Side-chain changes in a minibinder against a RelE/ParE family toxin

The target was a type II toxin-antitoxin system RelE/ParE family toxin from Bacillota.

Target sequence: MYDRNVIWSPVVREKLIHFRTERYTPEETLDFISNFIIETEDLLKNRIIGKTYTEEFGKYKGITRVVIKRFRVYYKVIENDVVILAILFPGEK

Starting binder sequence: QKKKKKKKKKKKKKKKIAEAQYEYLKKVILELYFYRGNSKISPAEKKEIDKDINIGKSLIKKLFKSN

Predicted structure:
Amino acid sequence: MYDRNVIWSPVVREKLIHFRTERYTPEETLDFISNFIIETEDLLKNRIIGKTYTEEFGKYKGITRVVIKRFRVYYKVIENDVVILAILFPGEK
Amino acid sequence: QKKKKKKKKKKKKKKKIAEAQYEYLKKVILELYFYRGNSKISPAEKKEIDKDINIGKSLIKKLFKSN
Repeated sequence: MYDRNVIWSPVVREKLIHFRTERYTPEETLDFISNFIIETEDLLKNRIIGKTYTEEFGKYKGITRVVIKRFRVYYKVIENDVVILAILFPGEK
Repeated sequence: QKKKKKKKKKKKKKKKIAEAQYEYLKKVILELYFYRGNSKISPAEKKEIDKDINIGKSLIKKLFKSN
């Protein structure tokens, strides 16, 4: 059984590092993003959990997404690597 | 009135310093999470990374619990 290697692109890493919301304290924000990272890695390493969708139009045409904690997570599988290319926050276009 | 204003200014400055320290620690912790997901990381390295993450989280708690 081979675990996939999950690779977070630089753009995604910076977006998550700078995530802030008026709804969360600083500590709650860190917990939320930390858990999101852990859950995303667990789901993508285990291959298939939940429904996926491959975009037919627009900026992400041909790229597969999954929803994790209301974030749209765009990724590509290259051999044993799952490369996370983009994320969209809840309500983001 | 001057004493109240001076105390409020000092409290505001301390809050700005704590927020800057938090943002730095958050960046360090999240970069460690991103790095630990790499399959090339040995179990021993992963354990060391988790220790560093826990230290960072503890420091953040102290930033916001200090009176």

All structures and effects on binding were computed, so they are plausible predictions and not measurements.

The first design carried S39→T, at a binder loop serine that lay against target N5 and hydrogen-bonded to it through its own backbone. The mutation was predicted to be neutral, and the starting binder remained the running best. Threonine also hydrogen-bonded to N5, so one small polar residue probably just stood in for another.

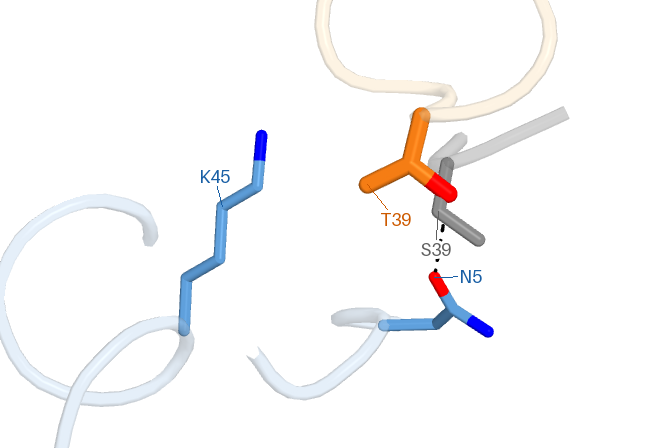
S39→T near target N5 and K45, with the old side chain in gray, the new one in orange and target residues in blue. In every panel, a dashed line is a polar contact in that particular model; some don't hold up in repeat predictions, and the text doesn't count them.

K26→F replaced a lysine in the binder's first helix that hydrogen-bonded to the backbone of target I17 and F19 but sat near the positive R20. This was predicted to be beneficial and became the running best. The ring settled against target I17, R20, T29, L30 and I33, probably filling a largely nonpolar hollow while removing a charge repulsion.

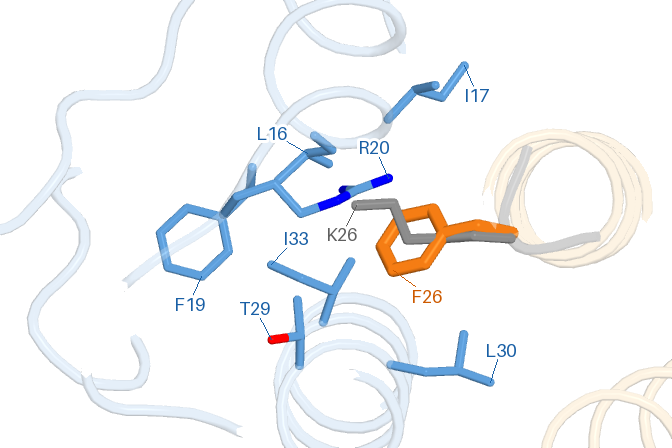
K26→F among target I17, F19, R20, T29, L30 and I33.

F26→I exchanged that ring, with its contacts from target I17 to I33, for a branched aliphatic chain. The predicted effect was strongly deleterious, so F26 stayed. Isoleucine reached only target L30, and binder E23 lost its salt bridge to target R20. Hydrophobicity alone was apparently not enough without the right reach and shape.

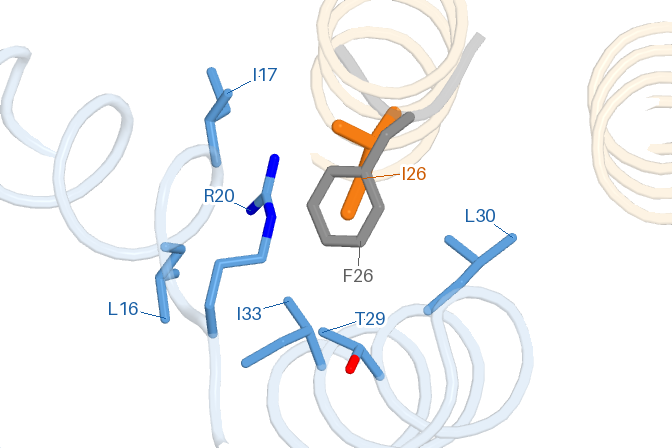
F26→I with target I17, R20, T29, L30 and I33.

S39→V returned to the loop serine beside target N5. It was predicted to be neutral and was not kept. Valine only grazed target R4 and N5, which suggested that the serine's contacts had contributed little.

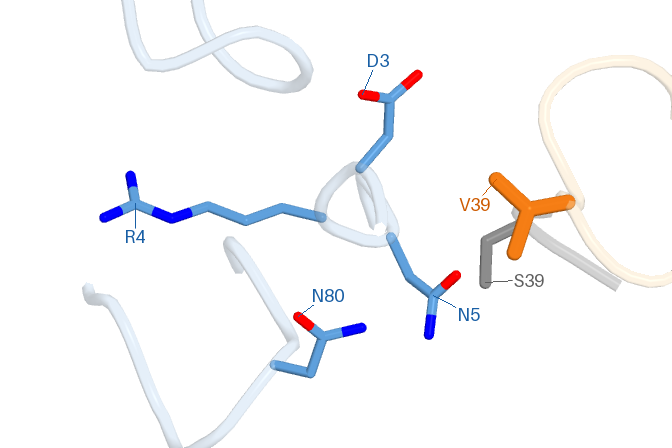
S39→V near target D3, R4, N5 and N80.

Y22→W altered a first-helix tyrosine that rested on target P26 and hydrogen-bonded to its backbone. The mutation was predicted to be deleterious, and tyrosine was retained. Tryptophan preserved both interactions and added contact with target R20 and T29, so the contacts did not explain the result.

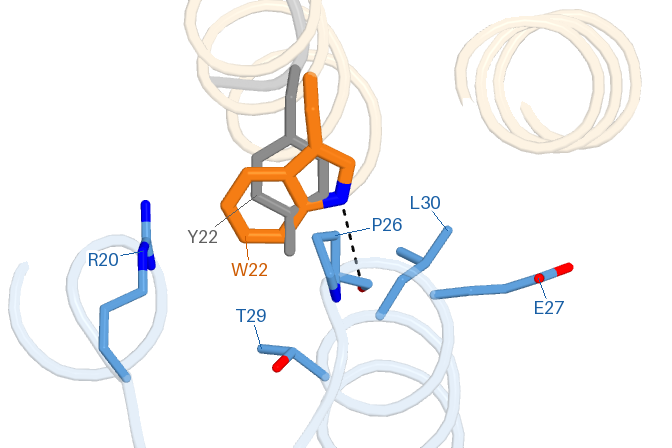
Y22→W beside target R20, P26 and T29.

The next design combined E23→R, Y33→E and F34→V in the first helix. Binder E23 had paired with target R20, Y33 had covered target S34, I37 and I38, and F34 had nestled among target W8, R13, L16, I17 and I37. Together the mutations were predicted to be strongly deleterious, and they were dropped. The arginine hydrogen-bonded to target H18 but brought positive charge near R20, while the glutamate touched only I37 and the valine only W8. Repulsion and lost nonpolar contact could both have contributed.

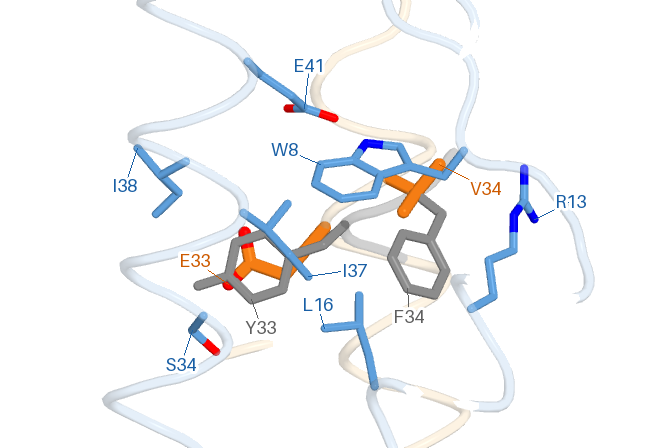
F34→V and Y33→E with target W8, R13, L16, S34, I37 and I38.

S39→N put an amide in place of the loop serine that touched target N5. The prediction was beneficial, making this the running best. Asparagine had no lasting target contact, but neighboring binder N38 now lay against target I7 and W8, and binder K46 was no longer close to the like-charged target K45. The gain may therefore have come indirectly, through a shift in how the binder sat.

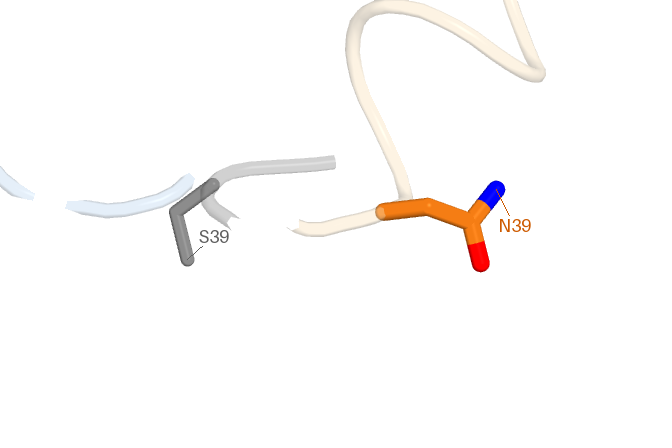
S39→N, with the old binder laid onto the new pose and no target residue close enough to be drawn.

L59→Q changed a second-helix leucine that had no stable contact with the target. This was predicted to be neutral, leaving the running best unchanged. Glutamine made no stable contact either, presumably because the position lay outside the interface.

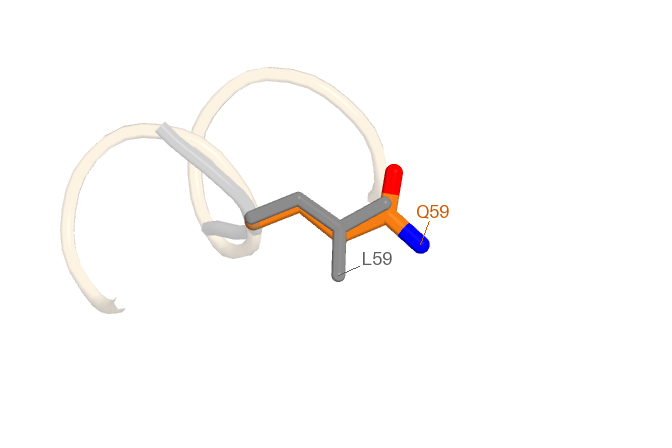
L59→Q, with no target residue near enough to be shown.

F26→Y, E31→Q and F34→L came together. Binder F26 had occupied the hollow by target I17 and L30, E31 had only brushed target I17, and F34 had spanned the patch around target W8. The combination was predicted to be strongly deleterious and was discarded. Tyrosine gained a hydrogen bond to the backbone of target L16 but lost I33, glutamine stayed marginal, and leucine lost L16 and I17. Poorer packing at either aromatic site was a plausible cause, though the effects could not be separated.

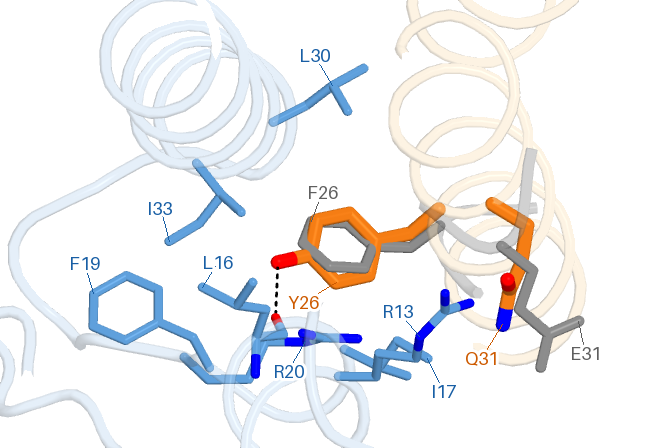
F26→Y and E31→Q with target R13, L16, I17, R20, L30 and I33.

Another design joined E23→D, K27→R and F64→L. The glutamate had formed a salt bridge with target R20, the lysine had leaned on I17, and the second-helix phenylalanine had touched P26. This set was predicted to be beneficial, and all three mutations entered the running best. Aspartate kept the bridge to target R20, arginine kept I17 while pairing with E14, and leucine touched both P26 and E27. The added charge pair may have helped, but no mutation was tested alone.

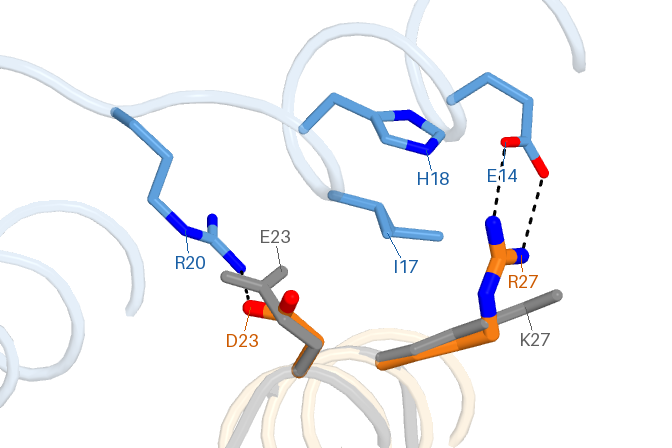
K27→R and E23→D facing target E14, I17, H18 and R20.

F34→V was then made by itself, at the ring that contacted target W8, R13, L16, I17 and I37. A strongly deleterious effect was predicted, and F34 was kept. Valine reached only W8 and R13. New polar contacts elsewhere, including a salt bridge from binder E31 to target R13, apparently could not replace the lost hydrophobic packing.

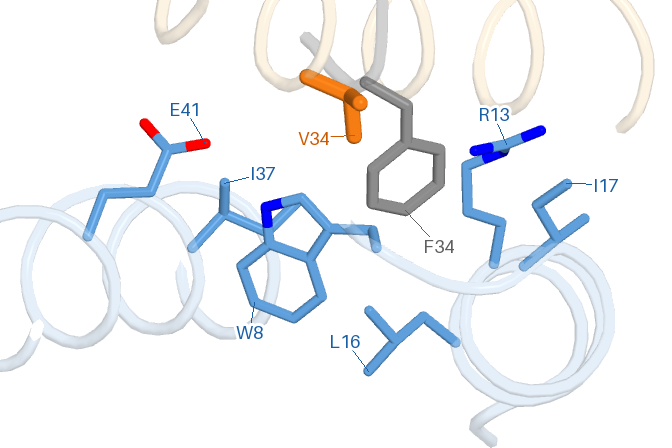
F34→V among target W8, R13, L16, I17 and I37.

D23→N, E31→V and N38→H followed. Binder D23 had paired with target R20, E31 had skimmed target I17, and N38 had touched target I7 and W8, hydrogen-bonding to the W8 backbone. The design was predicted to be deleterious and was set aside. The new asparagine offered target R20 a hydrogen bond instead of a salt bridge, valine had no persistent contact, and histidine just grazed target N5. Weaker interactions at binder position 23, 38 or both were the likely cost.

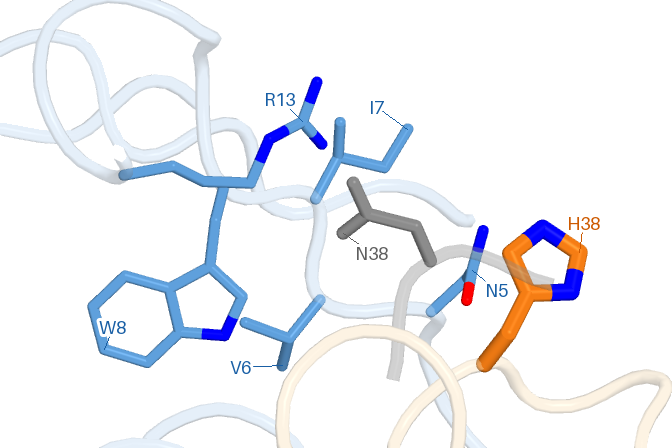
N38→H near target N5, V6, I7 and W8.

Y22→K, F26→Y and E31→F changed the tyrosine on target P26, the ring between target I17 and L30, and the glutamate at the edge of I17. Their joint effect was predicted to be strongly deleterious, and the running best stood. The binder could not be placed reliably on the target, so there were no contacts to explain why.

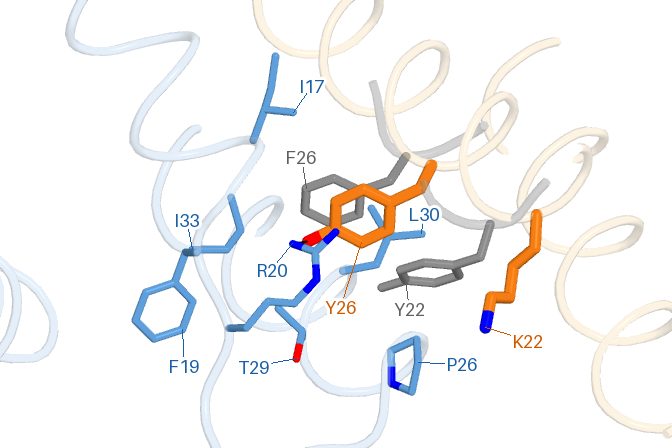
F26→Y and Y22→K with target I17, R20, P26, T29 and L30.

F34→M substituted a flexible nonpolar chain for the ring on target W8, R13, L16, I17 and I37. It was predicted to be deleterious and was not carried forward. Methionine held W8, R13 and I37 but missed L16 and I17. Its greater length may explain why the penalty was milder than with valine.

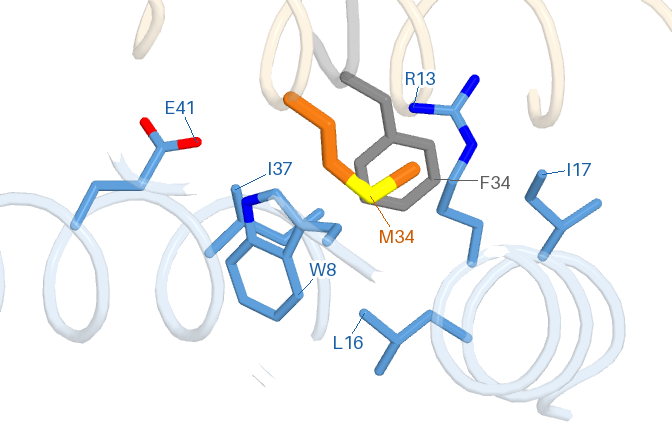
F34→M beside target W8, R13, L16, I17 and I37.

Y22→F, Y33→K and F34→L altered the binder rings resting, respectively, on target P26, on S34, I37 and I38, and on the patch around W8. The prediction was strongly deleterious, and none was kept. Phenylalanine still touched target P26 but lacked the hydroxyl to bond with its backbone, lysine retained only S34, and leucine again missed L16 and I17. Several losses probably added up.

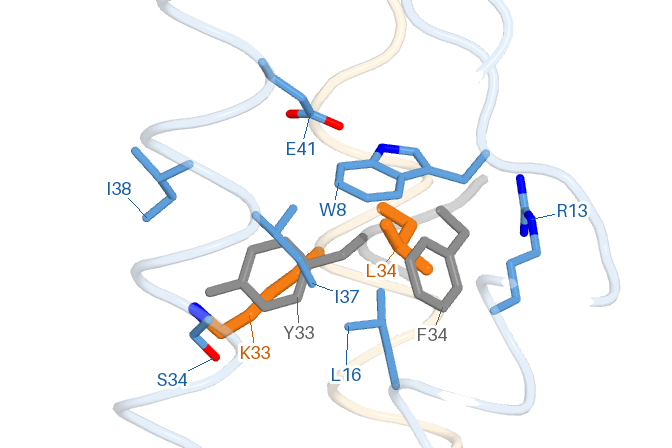
F34→L and Y33→K with target W8, R13, L16, S34, I37 and I38.

F26→E placed a negative charge where the ring had contacted target I17, R20, T29, L30 and I33. This was predicted to be deleterious, so phenylalanine remained. Glutamate formed a salt bridge with R20 but gave up the ring's packing. That partial compensation might be why it fared less badly than isoleucine, although the two were made in different backgrounds.

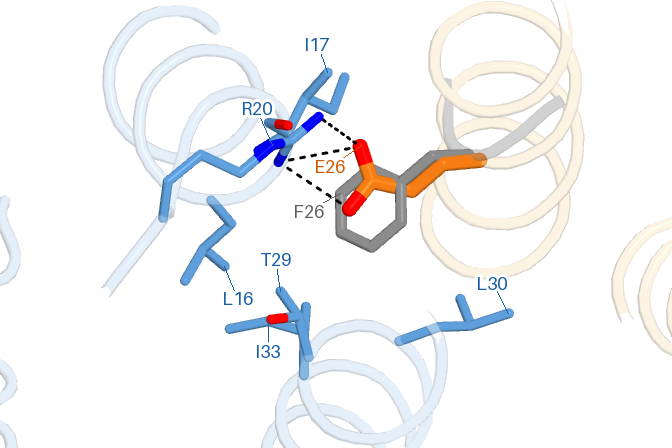
F26→E among target I17, R20, T29, L30 and I33.

The best design overall carried E23→D, K26→F, K27→R, S39→N and F64→L, and was predicted to be a large improvement on the start.

Final binder sequence: QKKKKKKKKKKKKKKKIAEAQYDYLFRVILELYFYRGNNKISPAEKKEIDKDINIGKSLIKKLLKSN

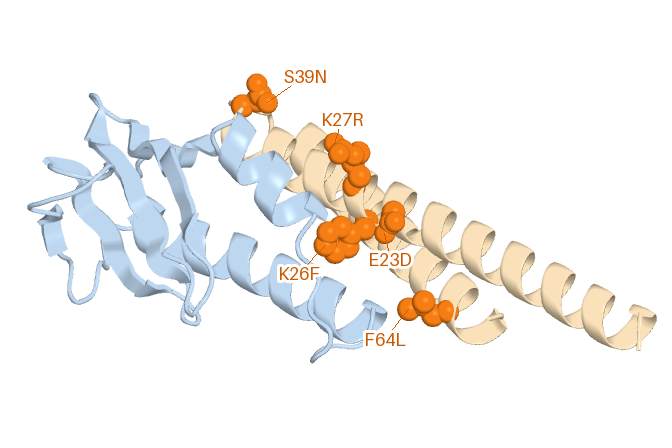
The whole final complex, with the target in pale blue, the binder in pale orange and side chains that differ from the start as orange spheres.

Against this target, the predictions favored a helix presenting phenylalanines at binder positions 26 and 34, one in the hollow lined by target I17, T29, L30 and I33, the other across W8, L16, I17 and I37. Binder I29, L30 and Y33 extended this nonpolar face, and tyrosine was preferred to tryptophan at position 22, over target P26. Around that core, the favored design had an acid at binder position 23 for target R20, and arginines at 27 and 36 for target E14 and E41. It also had asparagines at 38, against the target strand at I7 and W8, and at 39, where the benefit seemed indirect. From the second helix, binder K57 and I60 met target L30, and L64 met target P26 and E27. The predictions most clearly disfavored replacing either central phenylalanine with a smaller aliphatic side chain, or putting a charge at position 26. Combinations that removed the acid at 23, put a charge at 33 or placed tyrosine at 26 were also disfavored, though those mutations were never isolated.